A tyrosine on one of the target's helices, with leucines and phenylalanines nearby, marks the site for this 68-residue minibinder. The target is a putative PIN-family toxin from a Cytophagales toxin-antitoxin system, possibly just one domain of it.

Target sequence: MSKKPRIVIDPNLLASVLIGGRTRTHFYELLEVADQIDICYADELVAEVEALPRHSYFQQKGIDEAITHQFLTLFTSLSLKVFVTSKVKVGRDENDFYLLSLCRDARADYLLTGDPDLLILGGYGQTKILRFPEILELLPDILKTE

Starting binder: NHKLERKLQVKVRLKVREEDGEIPILRLILIVPPKRPEVVDEIIRFMSNFFGLEILEVEKSARPVLVQ

The two are predicted to dock like this:
Amino acid sequence: MSKKPRIVIDPNLLASVLIGGRTRTHFYELLEVADQIDICYADELVAEVEALPRHSYFQQKGIDEAITHQFLTLFTSLSLKVFVTSKVKVGRDENDFYLLSLCRDARADYLLTGDPDLLILGGYGQTKILRFPEILELLPDILKTE
Amino acid sequence: NHKLERKLQVKVRLKVREEDGEIPILRLILIVPPKRPEVVDEIIRFMSNFFGLEILEVEKSARPVLVQ
């Protein structure tokens, strides 16, 4: 049975949403159809966003613990929580790539990221790995599915 | 071990406050624990104050949601 597209967002893009600029505008464009998609997250992603104010760069931009907590309250309330249980290995090591584990366990259709190491993969299982603007170009066609 | 729980579902429609007349309407569905309804107001204030979004409409309902 066809379901809403499931999307995982790299926490570094969420950090950019908090900073502002073009990524925030892209996030608004995604939220225009937030009622037609499922954004998925895990505790590991929350932990990464929670840690942002520990970096001086974010403190200098006015992104403190209170702002980050309020953003996470918003983000988690509009998203689906997934418990990550899969272990994704790259090479021979048990890895720290929880994003790929999350994509697998969420059955994500898309992973949005700016990380060149992830983008070069192009995909992982059923998940397509895209930059934020790329999914926005595809969404009209994705959401027309009958 | 899947359980149905009641959650507060809140549909919120917003727009960017008066900076660009062509910014479309954001359409959010928030799922909030029913024991913490004040979280809805906290989210709305955050969206208005930090993101500068204008709240157009808020619609609340109680819905069962599958929980793992």
């Amino acid at each position: 049975m066809s379901k809403k597209p499931r999307i995982v967002i790299d926490p570094n893009l969420l950090a950019s949403v908090l900073i502002g600029g073009r990524t925030r505008t892209h996030f608004y464009e995604l939220l225009e159809v937030a009622d037609q998609i499922d954004i998925c997250y895990a505790d590991e992603l929350v932990a990464e966003v929670e840690a942002l104010p520990r970096h001086s760069y974010f403190q200098q931009k006015g992104i403190d613990e209170a702002i980050t907590h309020q953003f996470l309250t918003l983000f988690t309330s509009l998203s689906l929580k997934v418990f990550v249980t899969s272990k994704v290995k790259v090479g021979r090591d048990e890895n720290d790539f929880y994003l790929l584990s999350l994509c697998r366990d969420a059955r994500a259709d898309y992973l949005l990221t700016g990380d060149p190491d992830l983008l070069i993969l192009g995909g992982y299982g059923q998940t397509k790995i895209l930059r934020f603007p790329e999914i926005l170009e595809l969404l009209p066609d994705i959401l027309k599915t009958e | 071990n899947h359980k149905l729980e009641r959650k507060l579902q809140v549909k919120v429609r917003l727009k960017v406050r008066e900076e660009d007349g062509e910014i479309p309407i954001l359409r959010l569905i928030l799922i909030v624990p029913p024991k913490r309804p004040e979280v809805v107001d906290e989210i709305i204030r955050f969206m208005s104050n930090f993101f500068g979004l204008e709240i157009l409409e808020v619609e609340k309902s109680a819905r069962p949601v599958l929980v793992q």

Every structure and binding effect here is inferred by computation, and none has been observed experimentally. At the start, the binder's second strand runs along target L31, D35, S77 and L78, while its first helix faces a largely hydrophobic surface that includes the tyrosine, Y28. Each candidate carries one binder mutation and is compared with the parent, the best design so far.

Q: Binder M47, in the first helix, rests against target L74. What does M47W do?

A: The modelled interface deteriorates sharply, and no reliable bound arrangement emerges. Tryptophan is hydrophobic too, but its rigid rings probably cannot fit where a flexible methionine does.

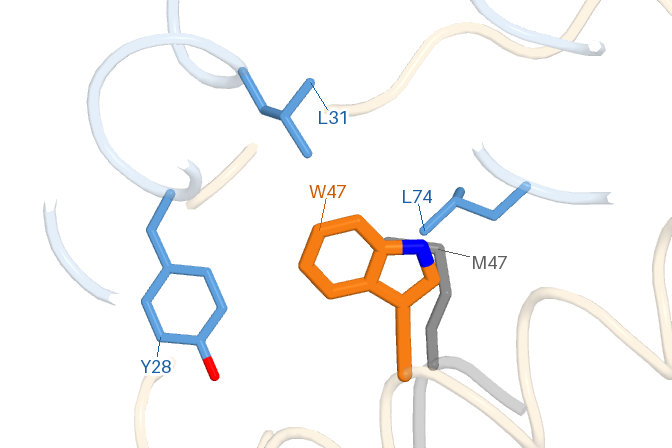
M47W near target Y28, L31 and L74, with the old side chain gray, the new one orange and target residues blue. These views use one predicted model apiece and draw its polar contacts as dashes; the text follows the consensus of the predictions, so the two can differ.

Q: What about K35N, in a binder loop where the lysine has no lasting contact with the target?

A: The modelled interaction is essentially unchanged. Asparagine also stays clear of the target, so this charge seems to matter little. The parent stays.

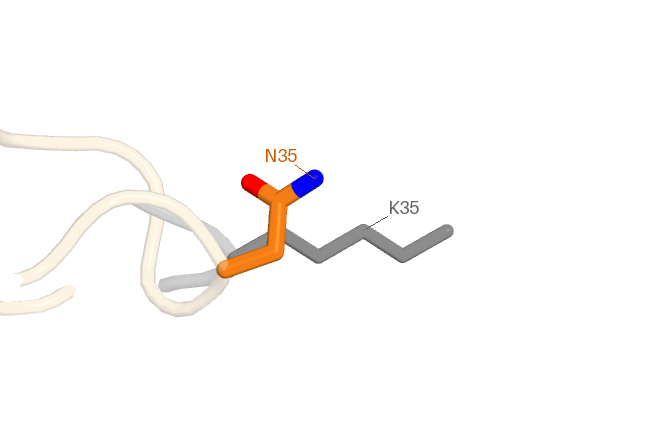
K35N, with no target residue close enough to draw.

Q: F46, on the binder's helix, lies against target I67, Q70, F71 and L74. How does F46M fare?

A: The modelled interaction gets much weaker, and the binder cannot be placed with confidence. Methionine keeps the greasy character but probably cannot replace a broad, flat ring spanning this patch.

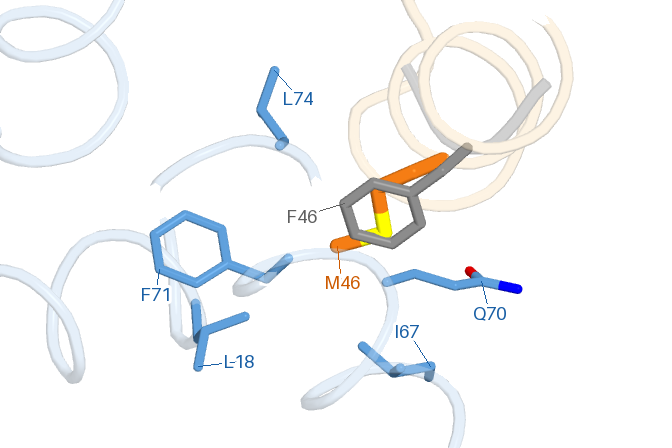
F46M among target L18, I67, Q70, F71 and L74.

Q: I25, on the binder's second strand, only grazes target E32. What follows from I25Y?

A: The modelled interface deteriorates. Tyrosine likewise just brushes E32, but binder R27 loses its backbone hydrogen bonds to target L31 and D35, along with its packing against D35. The mutation may unsettle the strand, since isoleucine's branched shape suits that structure.

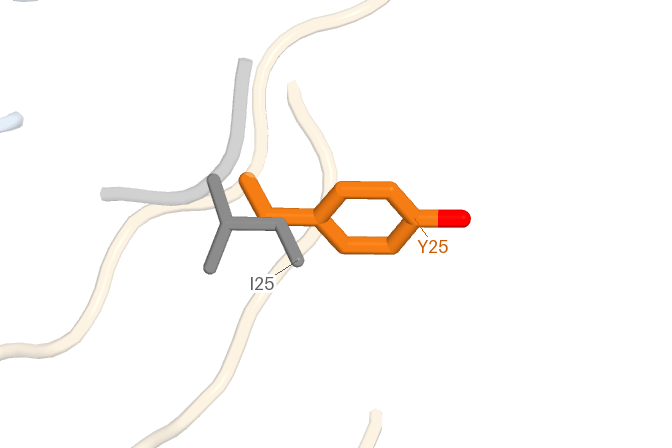
I25Y, with no target residue within drawing range.

Q: Further along the strand, binder L30 sits against target S77 and L78. What happens with L30F?

A: A much weaker modelled interaction results. Phenylalanine keeps both partners, but binder R27 loses its backbone hydrogen bonds, and binder L26 trades target L31 for E32. This suggests that the strand shifts in this parent.

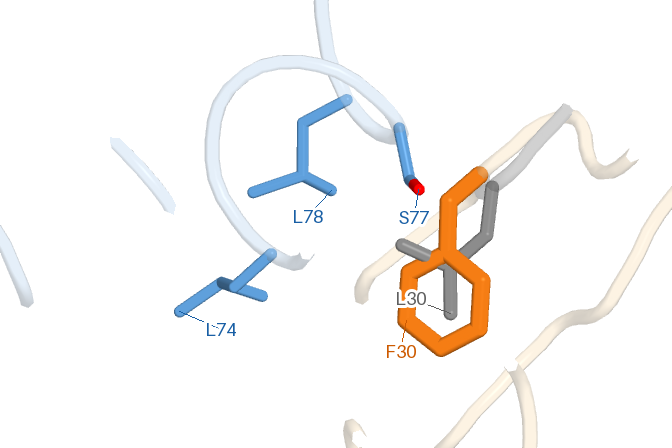
L30F beside target L74, S77 and L78.

Q: The next candidate, M47E, replaces the binder methionine that touches target L74. What is the result?

A: The modelled interface deteriorates badly, leaving no trustworthy placement. Burying a carboxylate against leucine is probably costly. Together with the tryptophan result, this suggests that both shape and hydrophobicity count here.

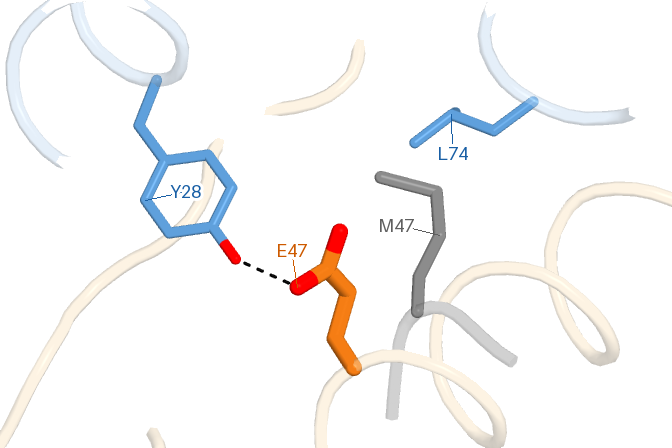
M47E near target Y28 and L74.

Q: Binder P33 lies in a loop and makes no steady contact with the target. What does P33D bring?

A: The modelled interaction gets stronger, and this candidate becomes the parent. Aspartate makes no steady contact either, so the contacts do not explain the gain. A change in the loop's preferred shape is one possibility.

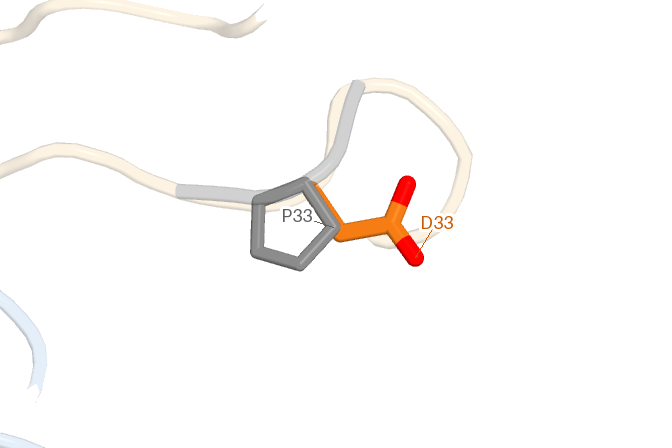
P33D, with no target residue near enough to show.

Q: On the binder's strand, L26 nestles against target Y28 and L31. How does L26Y compare?

A: The modelled interface deteriorates greatly. Tyrosine keeps Y28 but touches E32 instead of L31, and binder R27 loses its backbone hydrogen bonds and its packing against target D35. The ring may be too bulky to let the strand lie close.

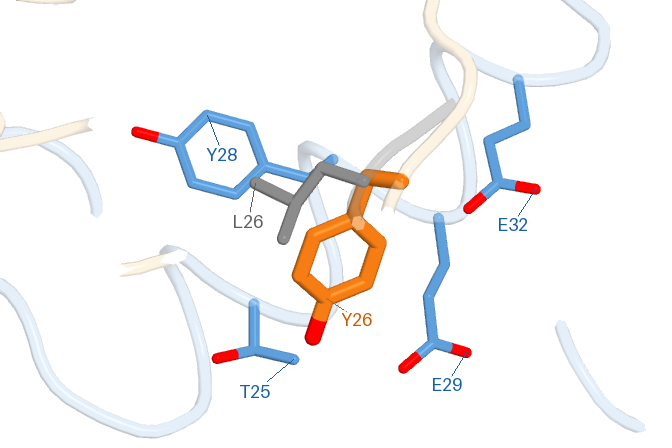
L26Y with target T25, Y28, E29 and E32, the old binder overlaid on the new pose.

Q: F46G removes the binder ring that covers target I67, Q70, F71 and L74. What follows?

A: The modelled interaction gets far weaker, with no dependable complex. Glycine offers no side chain for packing and tends to destabilize helices. As with methionine, losing the ring is the likely problem.

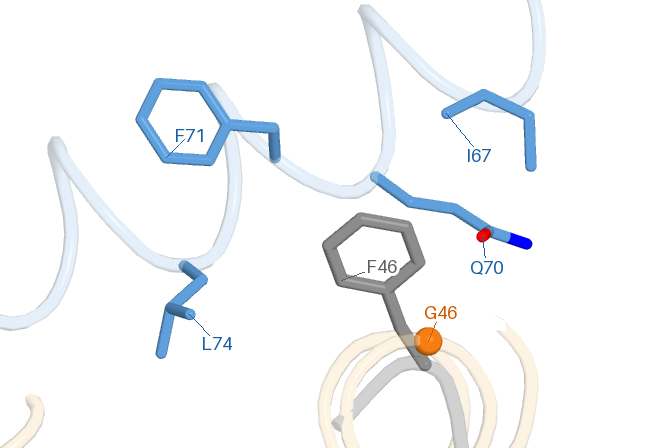
F46G facing target I67, Q70, F71 and L74.

Q: What does L26F do in place of the binder leucine that meets target Y28 and L31?

A: The modelled interaction gets weaker. Like tyrosine, phenylalanine touches Y28 and E32, and binder R27 loses the same contacts, although binder F51 gains one with target L74. The shared pattern points to the ring's bulk, rather than tyrosine's hydroxyl alone.

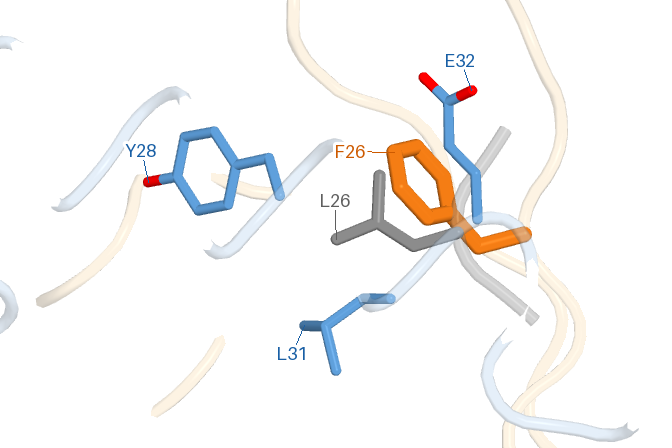
L26F beside target Y28, L31 and E32.

Q: N49, on the binder's helix, has no persistent target partner. What comes of N49R?

A: The modelled interface improves, so the new parent carries both P33D and N49R. Arginine hydrogen-bonds to target Q70, which its greater length probably brings within reach.

Other contacts shift too. Binder F50 gains packing against target V17 and a backbone hydrogen bond to target R24, while binder L26 moves from target L31 to E32. Binder V16 and P24 leave target Y28 and E32, respectively. The gain may therefore reflect this resettling as well as the arginine's bond.

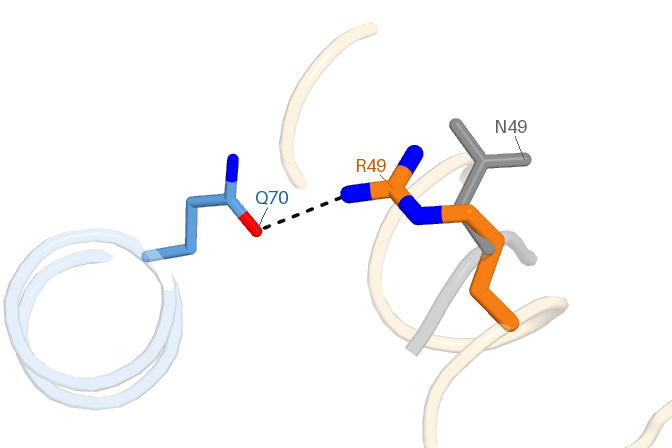
N49R next to target Q70.

Q: In this parent, binder L30 still lies against target S77 and L78. How does L30Y fare?

A: The modelled interaction holds about steady, and the parent is kept. Tyrosine retains both partners, and binder E18 gains contact with target Y28. A ring can evidently fit here, so size alone cannot explain the L30F result. The different parent or the hydroxyl could matter.

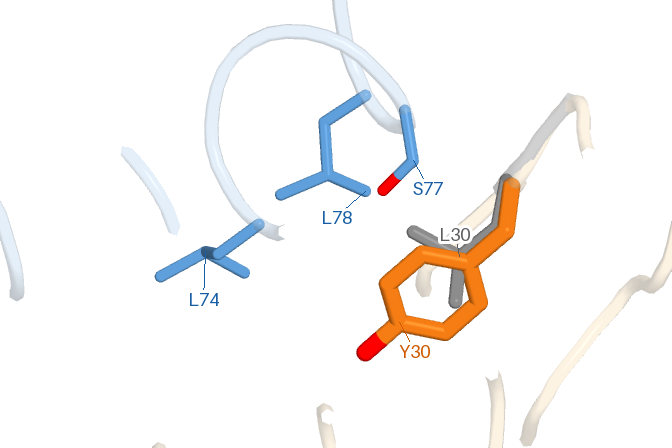
L30Y beside target L74, S77 and L78.

Q: Binder L28, on the strand, now only brushes target L31 and A34. What is the effect of L28K?

A: The modelled interface deteriorates markedly. Lysine forms a salt bridge with target D35, but binder R27 loses its packing against D35, and binder L30 loses target S77. The charge pair apparently cannot repay the disturbance to the strand.

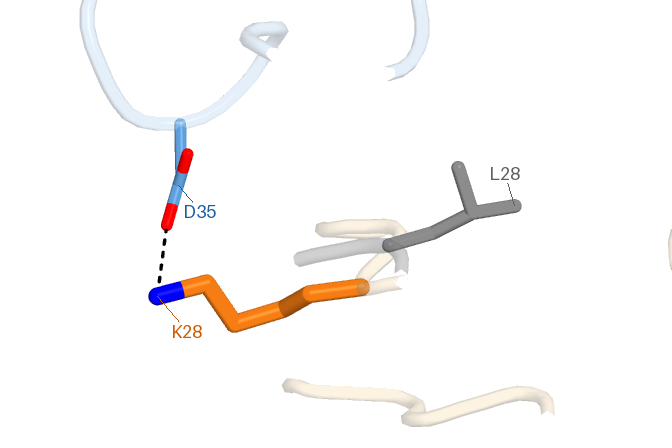
L28K with target D35, the old binder overlaid on the new pose.

Q: What does M47E do in the present parent, where the binder methionine still touches target L74?

A: Once again the modelled interaction gets much weaker, and no convincing bound arrangement appears. The mutations carried forward do not offset the likely cost of a charge in this hydrophobic spot.

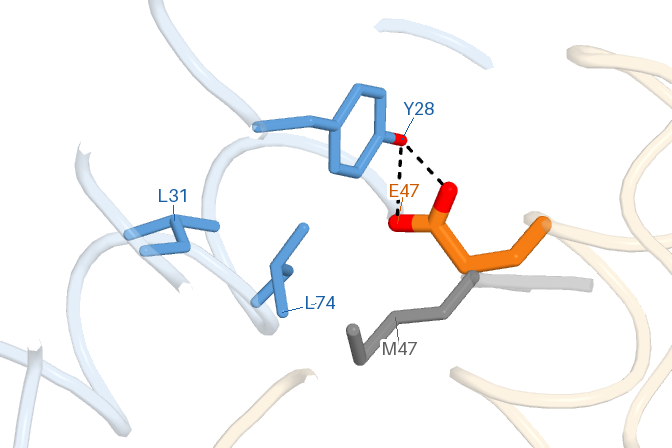
M47E near target Y28, L31 and L74.

Q: H2, in a loop at the binder's N-terminus, has no stable contact with the target. What happens with H2R?

A: The modelled interface deteriorates steeply. Arginine makes no stable contact either, and the contacts offer no explanation for the loss.

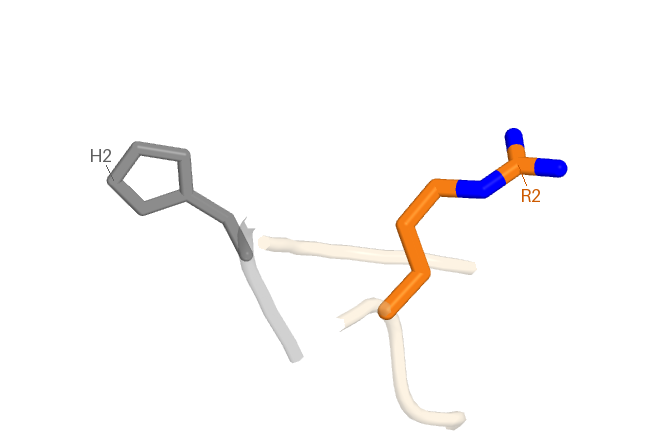
H2R, with the old binder overlaid on the new pose and no target residue close enough to draw.

Q: And H2I, replacing that same binder histidine, which has no regular target partner?

A: There is little change in the modelled interaction, and the parent stays. Isoleucine also forms no lasting contact. Histidine itself thus seems dispensable, while the arginine result remains unexplained.

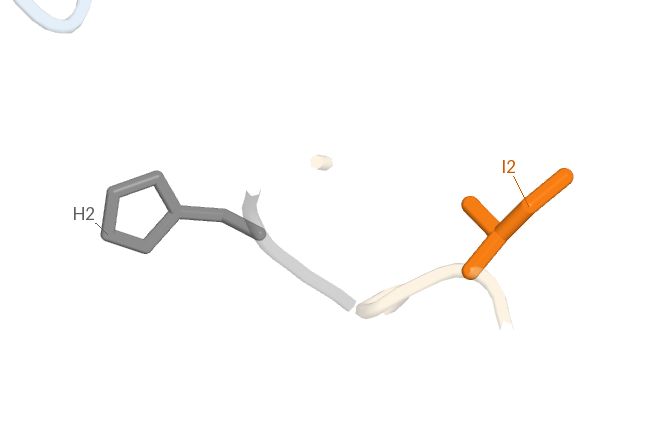
H2I, with the old binder overlaid on the new pose and no target residue in drawing range.

Q: L30K alters the binder leucine lying against target S77 and L78. How does this candidate compare?

A: The modelled interaction gets far weaker. Lysine keeps S77 but loses L78, and neighboring binder I31 loses its backbone hydrogen bond to S77. A charged side chain probably suits L78 poorly and draws the strand out of position.

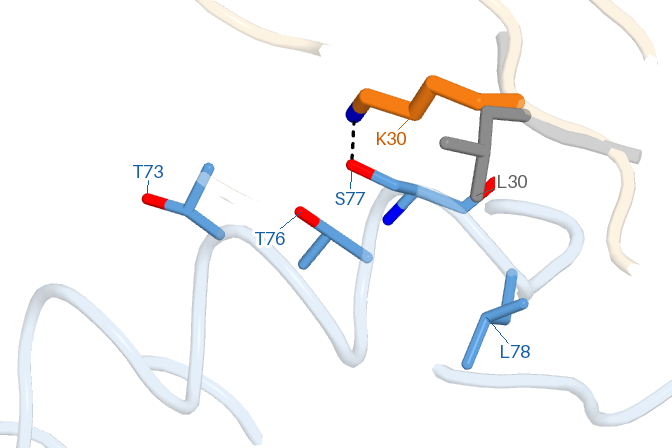
L30K among target T73, T76, S77 and L78.

Q: What about L30I, another replacement for the binder's contact with target S77 and L78?

A: The modelled interface is about as good as before, and the parent remains. Isoleucine touches both residues only lightly. Staying uncharged may matter more than a snug fit, though L30F shows that it is no guarantee.

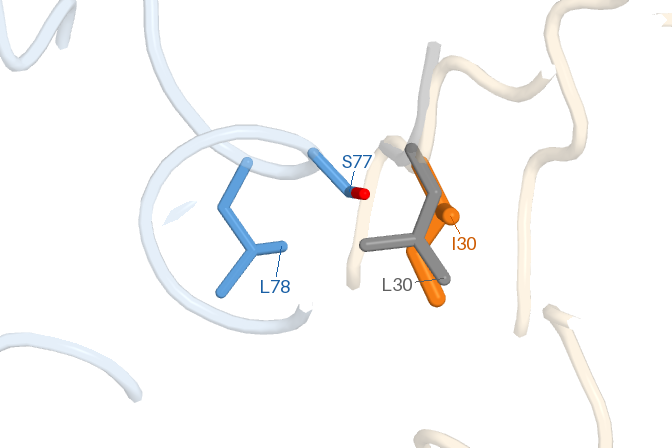
L30I beside target S77 and L78.

Q: Binder I29, on the strand, leans against target D35. What does I29P do?

A: The modelled interaction stays much the same, and the mutation is not kept. Proline touches target A34 as well as D35. It often disrupts strands because it lacks a backbone NH, but this position apparently does not depend on that donor.

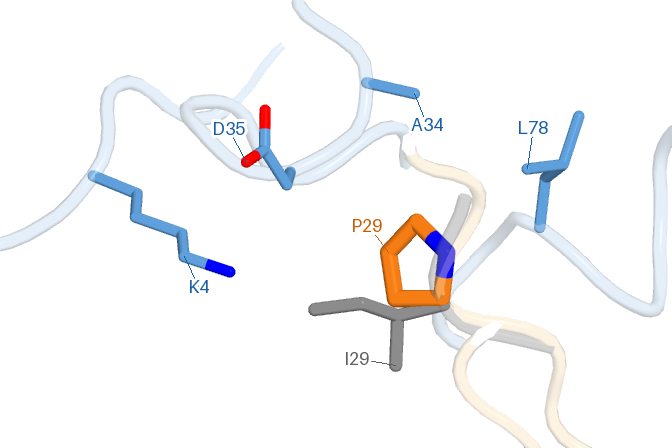
I29P near target K4, A34, D35 and L78.

The best design overall carries P33D and N49R. Its modelled interaction is much stronger than the starting binder's, and its interface is predicted with confidence.

Final binder: NHKLERKLQVKVRLKVREEDGEIPILRLILIVDPKRPEVVDEIIRFMSRFFGLEILEVEKSARPVLVQ

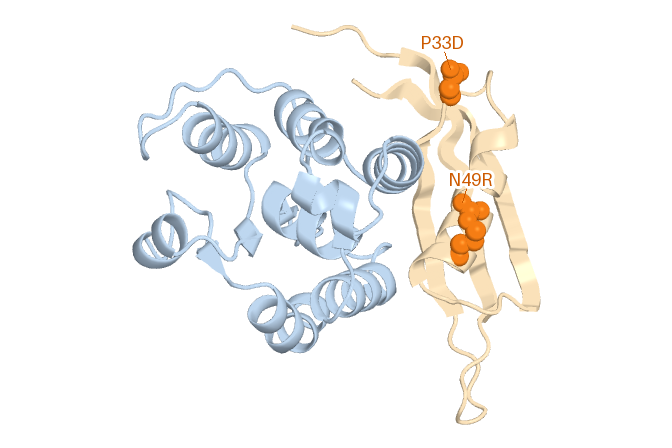
The whole final complex, with the target pale blue, the binder pale orange and side chains that differ from the start as orange spheres.

For this target, the predictions favor a hydrophobic helix face. They call for binder F46's aromatic ring over target I67, Q70, F71 and L74, and M47's flexible, nonpolar chain against target L74. Binder I43, F50, F51 and L53 extend that surface, with the last two meeting target Y28, although none of these was varied. At the edge, a long hydrogen-bond donor, binder R49, reaches target Q70.

Along the binder's strand, the predictions favor leucine over an aromatic ring at 26, isoleucine over tyrosine at 25, and an uncharged leucine, isoleucine or tyrosine at 30. The strand should stay seated, with binder R27 against target D35 and binder I31's backbone bonded to target S77. They disfavor losing the ring at binder 46, tryptophan or glutamate at 47, lysine at 28 or 30 and, in the starting design, phenylalanine at 30. Away from the interface they favor aspartate at binder 33 and disfavor arginine at 2, for reasons the contacts do not reveal.